Mutating a helical minibinder against a Rieske domain protein

The target was a Rieske domain-containing protein from Alcanivoracaceae, and the sequence used may be just one domain of it. The binding site combined a short helix, several strands and the neighbouring loops, with hydrophobic side chains lying among acidic ones.

Target sequence: MTRGAFLFQRLLRLDQLHDGLKARFRLGRHELLLVCVGTEVFILDARCPHAGADLGRGSLSGYQLRCPGHGQTFDVRAGGRAGQPARYPVVYDGQWLGVEL

Starting binder, 70 residues: SLKELRRQSQEVKNKLVAIFTEEGKQSRKGRERFYAANAKEMKALLKELFRLNRQIKALAKALGLSPDNQ

Predicted complex (target, then binder):
Amino acid sequence: MTRGAFLFQRLLRLDQLHDGLKARFRLGRHELLLVCVGTEVFILDARCPHAGADLGRGSLSGYQLRCPGHGQTFDVRAGGRAGQPARYPVVYDGQWLGVEL
Amino acid sequence: SLKELRRQSQEVKNKLVAIFTEEGKQSRKGRERFYAANAKEMKALLKELFRLNRQIKALAKALGLSPDNQ
Repeated sequence: MTRGAFLFQRLLRLDQLHDGLKARFRLGRHELLLVCVGTEVFILDARCPHAGADLGRGSLSGYQLRCPGHGQTFDVRAGGRAGQPARYPVVYDGQWLGVEL
Repeated sequence: SLKELRRQSQEVKNKLVAIFTEEGKQSRKGRERFYAANAKEMKALLKELFRLNRQIKALAKALGLSPDNQ
């Protein structure tokens, strides 16, 4: 639980963004997966909510992210809903894209 | 040319940096209102930036050069 203030964590510069980008980050206890679909950026928990498989090793087709563990697919737009990977709002600050954790 | 693409990318990045610097000043609650007020411009600039990033990467690779916008 955060203690009432969030800290911006830089993930990528703006010039690193492109369609099809899939990048994994570790920030303390958080393991995050950033994906770009078209011009949309999604930041998710990198661990599959079912069995903890590494979604970074999964395939991305359109908005569908396939878990390498049991082959279950997740629509990245549904992130944060029950049974889906947690979703983190994308935050932009200057030339950086990141998250507040 | 690569030089021209990098120049265009820098112009788009400068505009986005200005917007995103102002976003960084917002509270979490204010950020939603900020996005609503600036959504059209942000989306257009991000679309152009993604296009330019892709073109720069492709051309730099074809020329054996770094794609970085330094």

The binder met this site with its first and second helices. All structures and outcomes here were computed predictions, and none was measured at the bench. Each step was made on the best design so far, called the template, and judged against it.

Step 1 was F50N, in the second helix. The binder's Phe50 rested against target residues Leu17, His18, Cys36, Gly38, Thr39 and Val41. Predicted binding was reduced, and the variant could not be placed reliably on the target. A small polar amide was probably a poor substitute for a ring covering this partly hydrophobic patch.

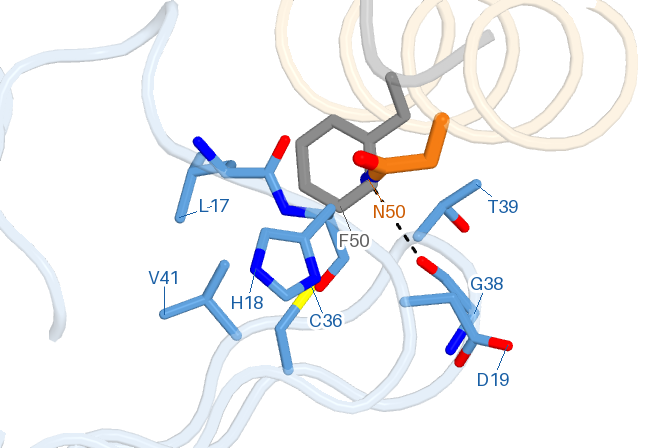
F50N, with the old side chain in gray, the new one in orange and target residues, including Leu17, His18, Cys36 and Thr39, in blue. These views use one predicted model apiece and draw its polar contacts as dashes; the text follows the consensus of the predictions, so the two can differ.

Step 2, F50K, put lysine in place of the same ring. The modelled interface deteriorated, leaving no trustworthy pose. Lysine has a long aliphatic stem, but it lacks a flat face, and its charge would likely be costly to bury beside the target's Leu17 and Cys36.

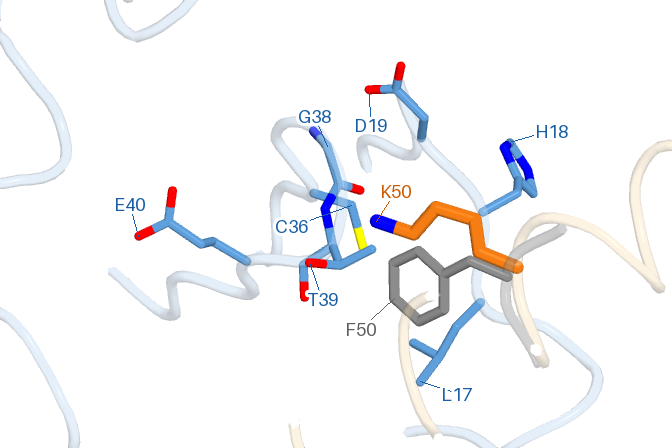
F50K laid onto the template's pose, near target Leu17, His18, Cys36 and Thr39.

Step 3 was R28M, toward the other end of the second helix, where the binder's Arg28 lay against target Phe6 and formed a salt bridge with Glu100. Predicted binding was essentially unchanged, so the template kept arginine. Methionine leaned on the target's Arg3 instead, suggesting that the original contacts were replaceable.

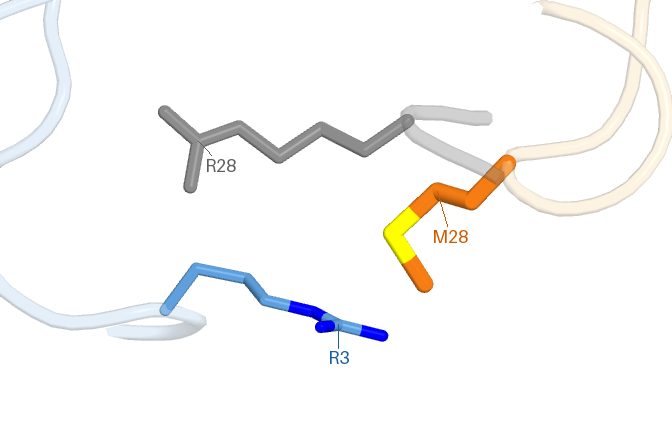
R28M beside target Arg3, with the old binder laid onto the new pose.

Step 4 made F20W in the first helix, where Phe20 contacted the target's Leu14, Tyr92, Asp93 and Gly94. Predicted affinity stayed about level, and the mutation was not kept. Tryptophan held on to Leu14 and Tyr92 only, while binder Val17 lost target Gln95 and binder Arg28 lost Phe6 and Glu100. The larger ring seemed to be tolerated without adding anything.

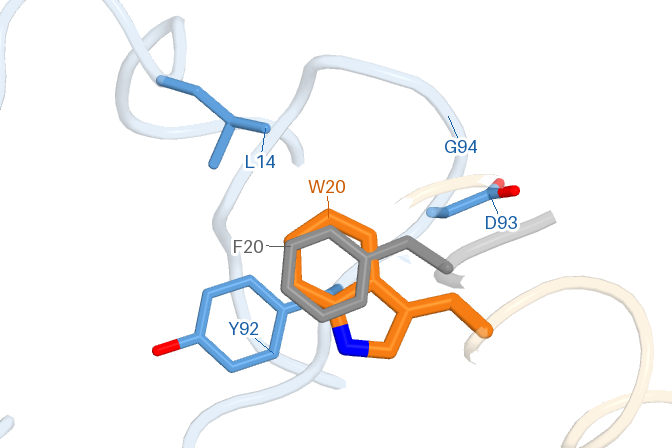
F20W among target Leu14, Tyr92, Asp93 and Gly94.

Step 5 combined V17S+L46T. Val17, in the first helix, sat against target Gly94 and Gln95, while Leu46, in the second, only grazed target Thr39 and Tyr92. The pair was predicted to diminish binding, and no dependable pose emerged. Both mutations traded hydrophobic surface for a hydroxyl group, which may have loosened the packing, but their effects could not be separated.

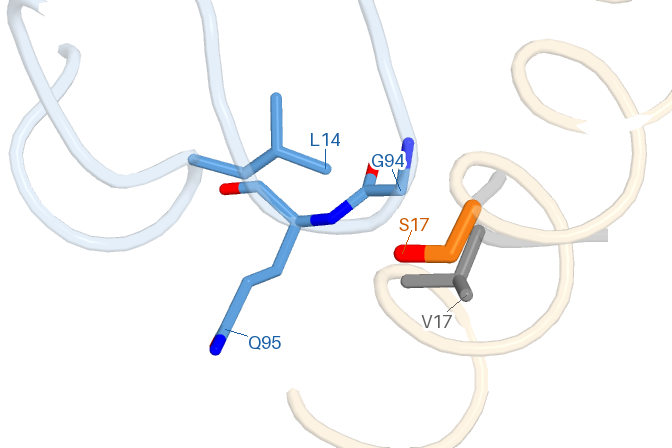
V17S laid onto the template's pose, near target Leu14, Gly94 and Gln95.

Step 6, L46Y, changed only that lightly touching leucine. Predicted affinity fell, and the binder's placement became uncertain. A rigid, bulky phenol may not have fitted the space between the binder's helices and the target's Thr39 and Tyr92.

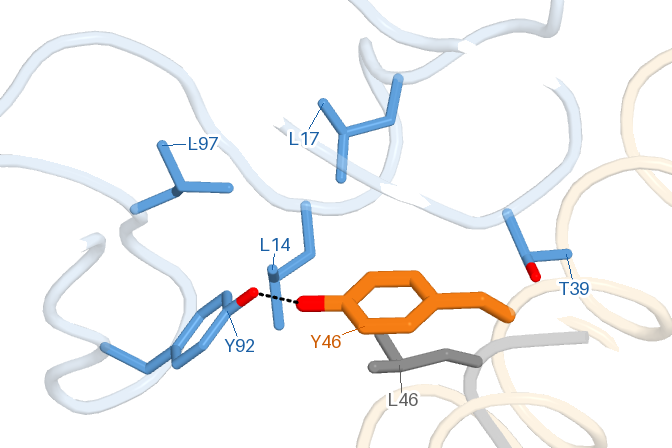
L46Y with target Leu14, Leu17, Thr39, Tyr92 and Leu97.

Step 7 was R28L, again removing the arginine that reached target Phe6 and Glu100. It made no appreciable difference to predicted binding, and the template stood. Leucine merely brushed target Arg3, binder Arg31 lost its own salt bridge to Glu100, and binder Val17 lost Gln95. Exposed salt bridges often contribute little because water competes for the charges, which may have applied here.

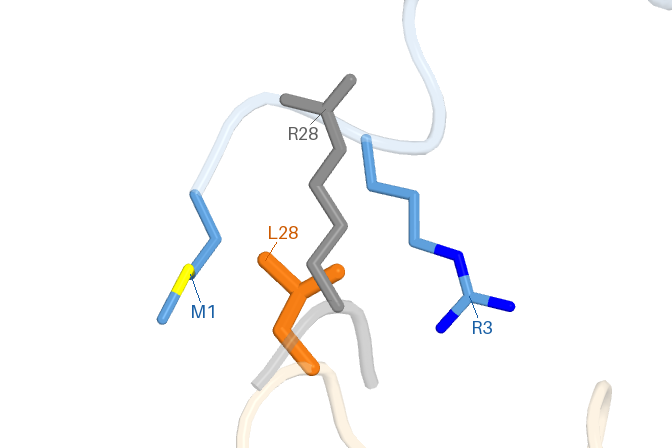
R28L near target Met1 and Arg3, with the old binder laid onto the new pose.

Step 8 introduced N69F in the binder's C-terminal loop, where Asn69 made only glancing contact with target Asp15. The modelled interface was neither better nor worse, so asparagine stayed. Phenylalanine found no lasting partner, presumably because the tail did not hold it against the target.

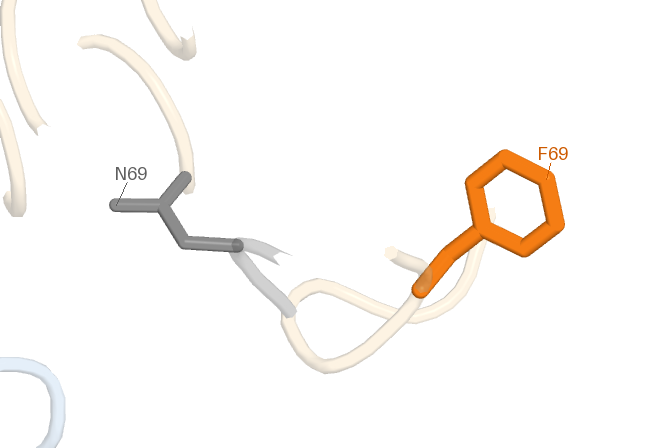
N69F, with the old binder laid onto the new pose and no target residue close enough to draw.

Step 9, L46A, shortened the leucine lying near target Thr39 and Tyr92. Predicted binding was reduced, with no convincing docked arrangement. Since both alanine and tyrosine did worse, this position appeared to need a medium-sized hydrophobic side chain. Leucine may have supported the binder's own packing, as its sparse target contacts did not explain the sensitivity.

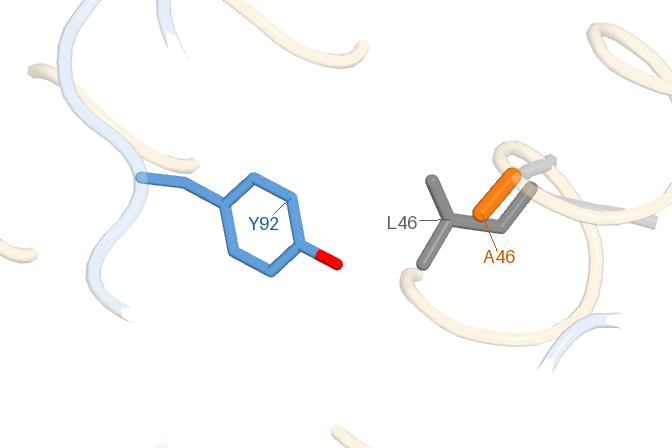
L46A laid onto the template's pose, beside target Tyr92.

Step 10 was F20V, replacing the ring that lay among target Leu14, Tyr92, Asp93 and Gly94. The modelled interface deteriorated, and the pose was no longer reliable. Valine is shorter and less comfortable in a helix. Given that tryptophan had been tolerated, a large aromatic group was probably needed to span Leu14 and Tyr92.

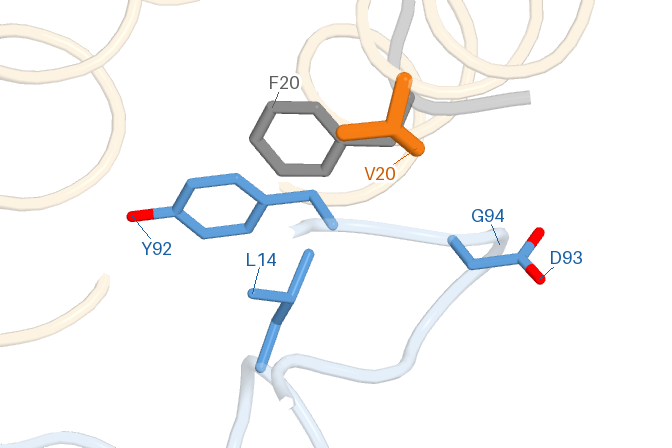
F20V among target Leu14, Tyr92, Asp93 and Gly94.

Step 11, R28F, exchanged the arginine next to target Phe6 and Glu100 for an aromatic residue. Predicted affinity hardly moved, and the template was retained. Phenylalanine made no persistent target contact, and binder Arg31 lost its bridge to Glu100, while binder Lys13 gained a hydrogen bond to target Gln95. Once more, little seemed to depend on position 28.

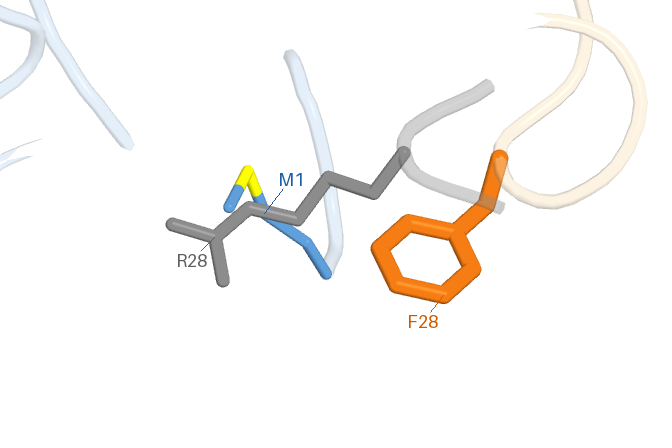
R28F near target Met1, with the old binder laid onto the new pose.

Step 12 paired F50Q+N53Y. Phe50 covered the patch around target Leu17 and Cys36, and Asn53, a helical turn away, hydrogen bonded to the backbone of target Leu14 and Leu17 and touched Asp15. Predicted affinity fell, and no credible pose was found. Losing the ring could have been enough to cause this, so the effect of Tyr53 remained unknown.

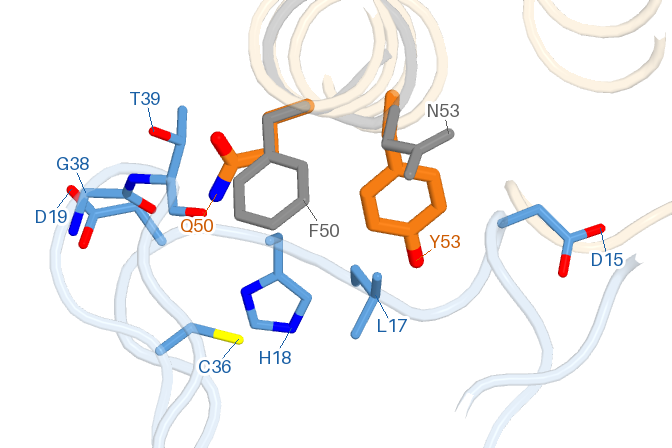
F50Q+N53Y laid onto the template's pose, near target Asp15, Leu17, His18, Cys36 and Thr39.

Step 13 was F50T, which set a small branched residue where the ring had met that same patch. This was predicted to diminish binding, and the binder again lacked a well-defined position. Like the other polar replacements, threonine probably could not supply the broad nonpolar surface of phenylalanine.

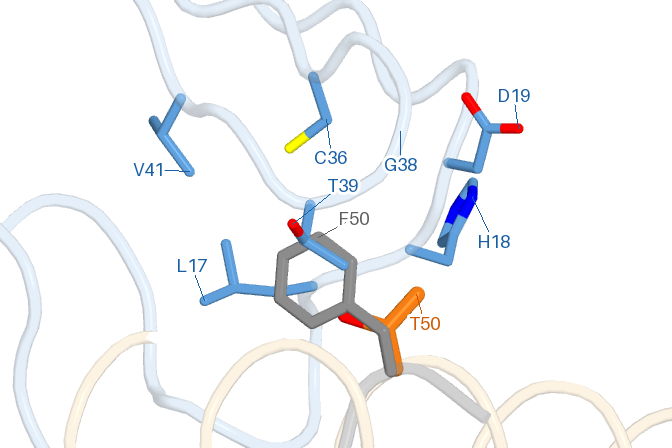
F50T laid onto the template's pose, near target Leu17, His18, Cys36, Thr39 and Val41.

Step 14, K47E, reversed a charge in the second helix, where Lys47 rested on target Thr39. Predicted binding was greatly improved, and this variant became the template. Glutamate still rested on Thr39, while binder Leu46 settled against that residue too and binder Arg31 reached target Val91. Meanwhile, binder Leu49 eased away from target Leu14, Phe50 lost target Gly38, and Asn53 lost its hydrogen bond to Leu14.

These mixed shifts did not explain so large a gain. One possibility was that glutamate relieved repulsion in a helix rich in lysine and arginine, helping it sit differently on the target.

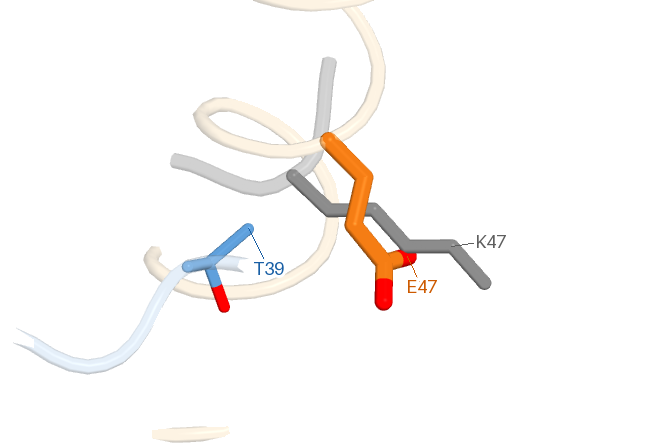
K47E beside target Thr39.

Step 15 added L49Y to the new template, in which Leu49 of the second helix only skimmed target Leu14. The modelled interface improved, and the mutation was carried forward. Tyrosine lay against both Leu14 and Asp15, and the binder's Leu16 also gained contact with Leu14. The longer ring probably closed a gap over this hydrophobic residue, with a hydroxyl suited to the polar surroundings.

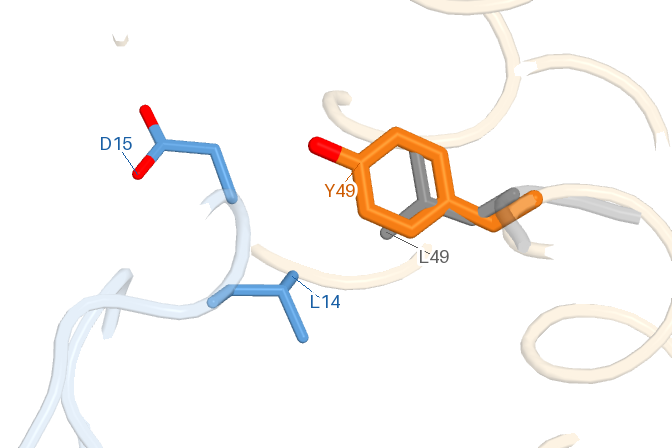
L49Y with target Leu14 and Asp15.

Step 16 was Y35R+M42V, at second-helix positions that had no consistent contact with the target. Predicted affinity rose, and both mutations joined the template. Arg35 hydrogen bonded to the backbone of target Val90 and lay along Tyr92, whereas Val42 stayed out of contact. Binder Arg28 stopped packing against Glu100 but kept the salt bridge. Arginine suits such a site, since it can donate to a backbone carbonyl while resting on a ring, but neither mutation was tested alone, so the gain belonged to the pair.

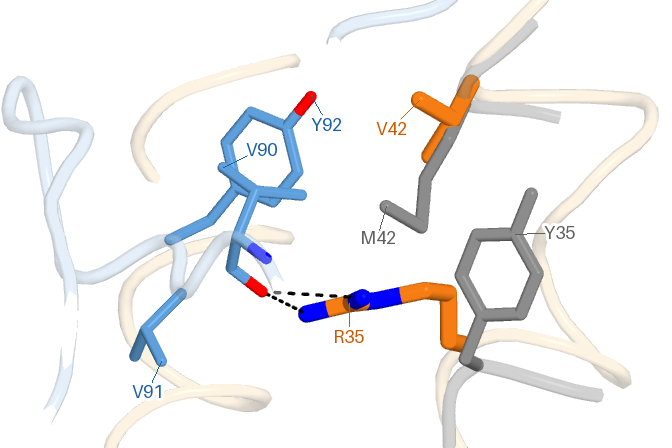
Y35R+M42V with target Val90, Val91 and Tyr92.

Step 17 made R28A+R35K, altering the arginine that met target Phe6 and Glu100 and the one that met Val90 and Tyr92. Predicted binding was about the same, and neither mutation was adopted. Ala28 scarcely reached Glu100, while Lys35 kept the hydrogen bond to Val90 without the Tyr92 contact. This hinted that a long, positively charged hydrogen bond donor was sufficient at position 35.

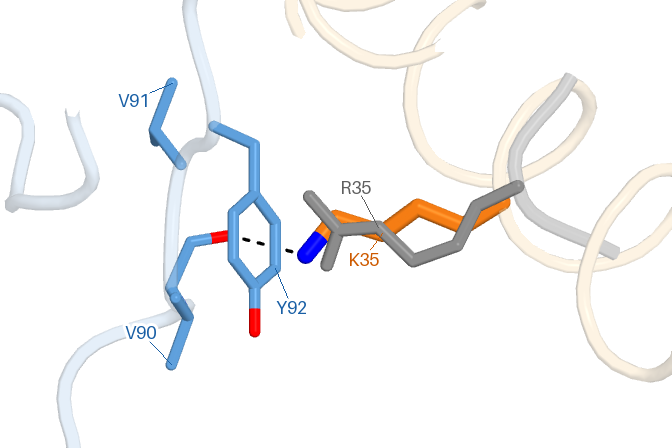
R35K with target Val90, Val91 and Tyr92.

The best design overall was therefore Y35R+M42V+K47E+L49Y. Its predicted binding was far better than that of the starting binder, and its interface was modelled with confidence.

Final sequence: SLKELRRQSQEVKNKLVAIFTEEGKQSRKGRERFRAANAKEVKALLEEYFRLNRQIKALAKALGLSPDNQ

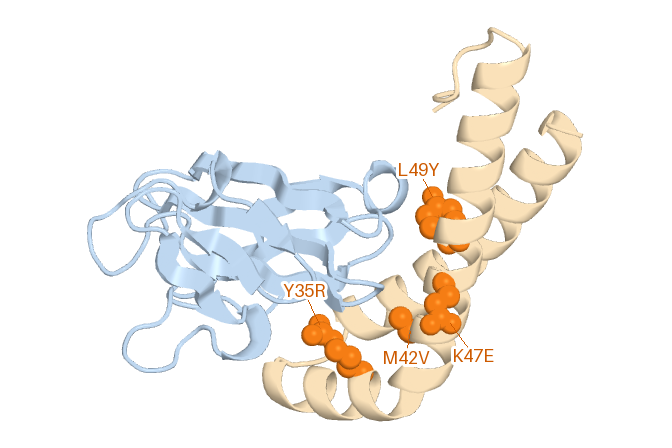
The whole final complex, with the target in pale blue, the binder in pale orange and the side chains that differ from the start as orange spheres.

Taken together, the predictions favored a binder anchored by aromatic side chains. Phe50 covered the target patch around Leu17, His18, Cys36 and Thr39, a large ring at position 20 spanned target Leu14 and Tyr92, and Tyr49 joined Leu16 over target Leu14. They also favored leucine at binder position 46, glutamate over lysine at 47, and, alongside Val42, arginine or lysine at 35 reaching the backbone of target Val90.

Around that core, the final model paired binder Lys13 with target Asp15, Val17 with Gly94 and Gln95, Glu23 with Tyr92, and Arg31 with Glu100, though none of these binder residues was mutated alone. Position 28 accepted every replacement tried, and a ring at 69 added nothing. The changes to avoid, by these predictions, were polar or charged residues at 50, a small side chain at 20, and either much more or much less bulk at 46.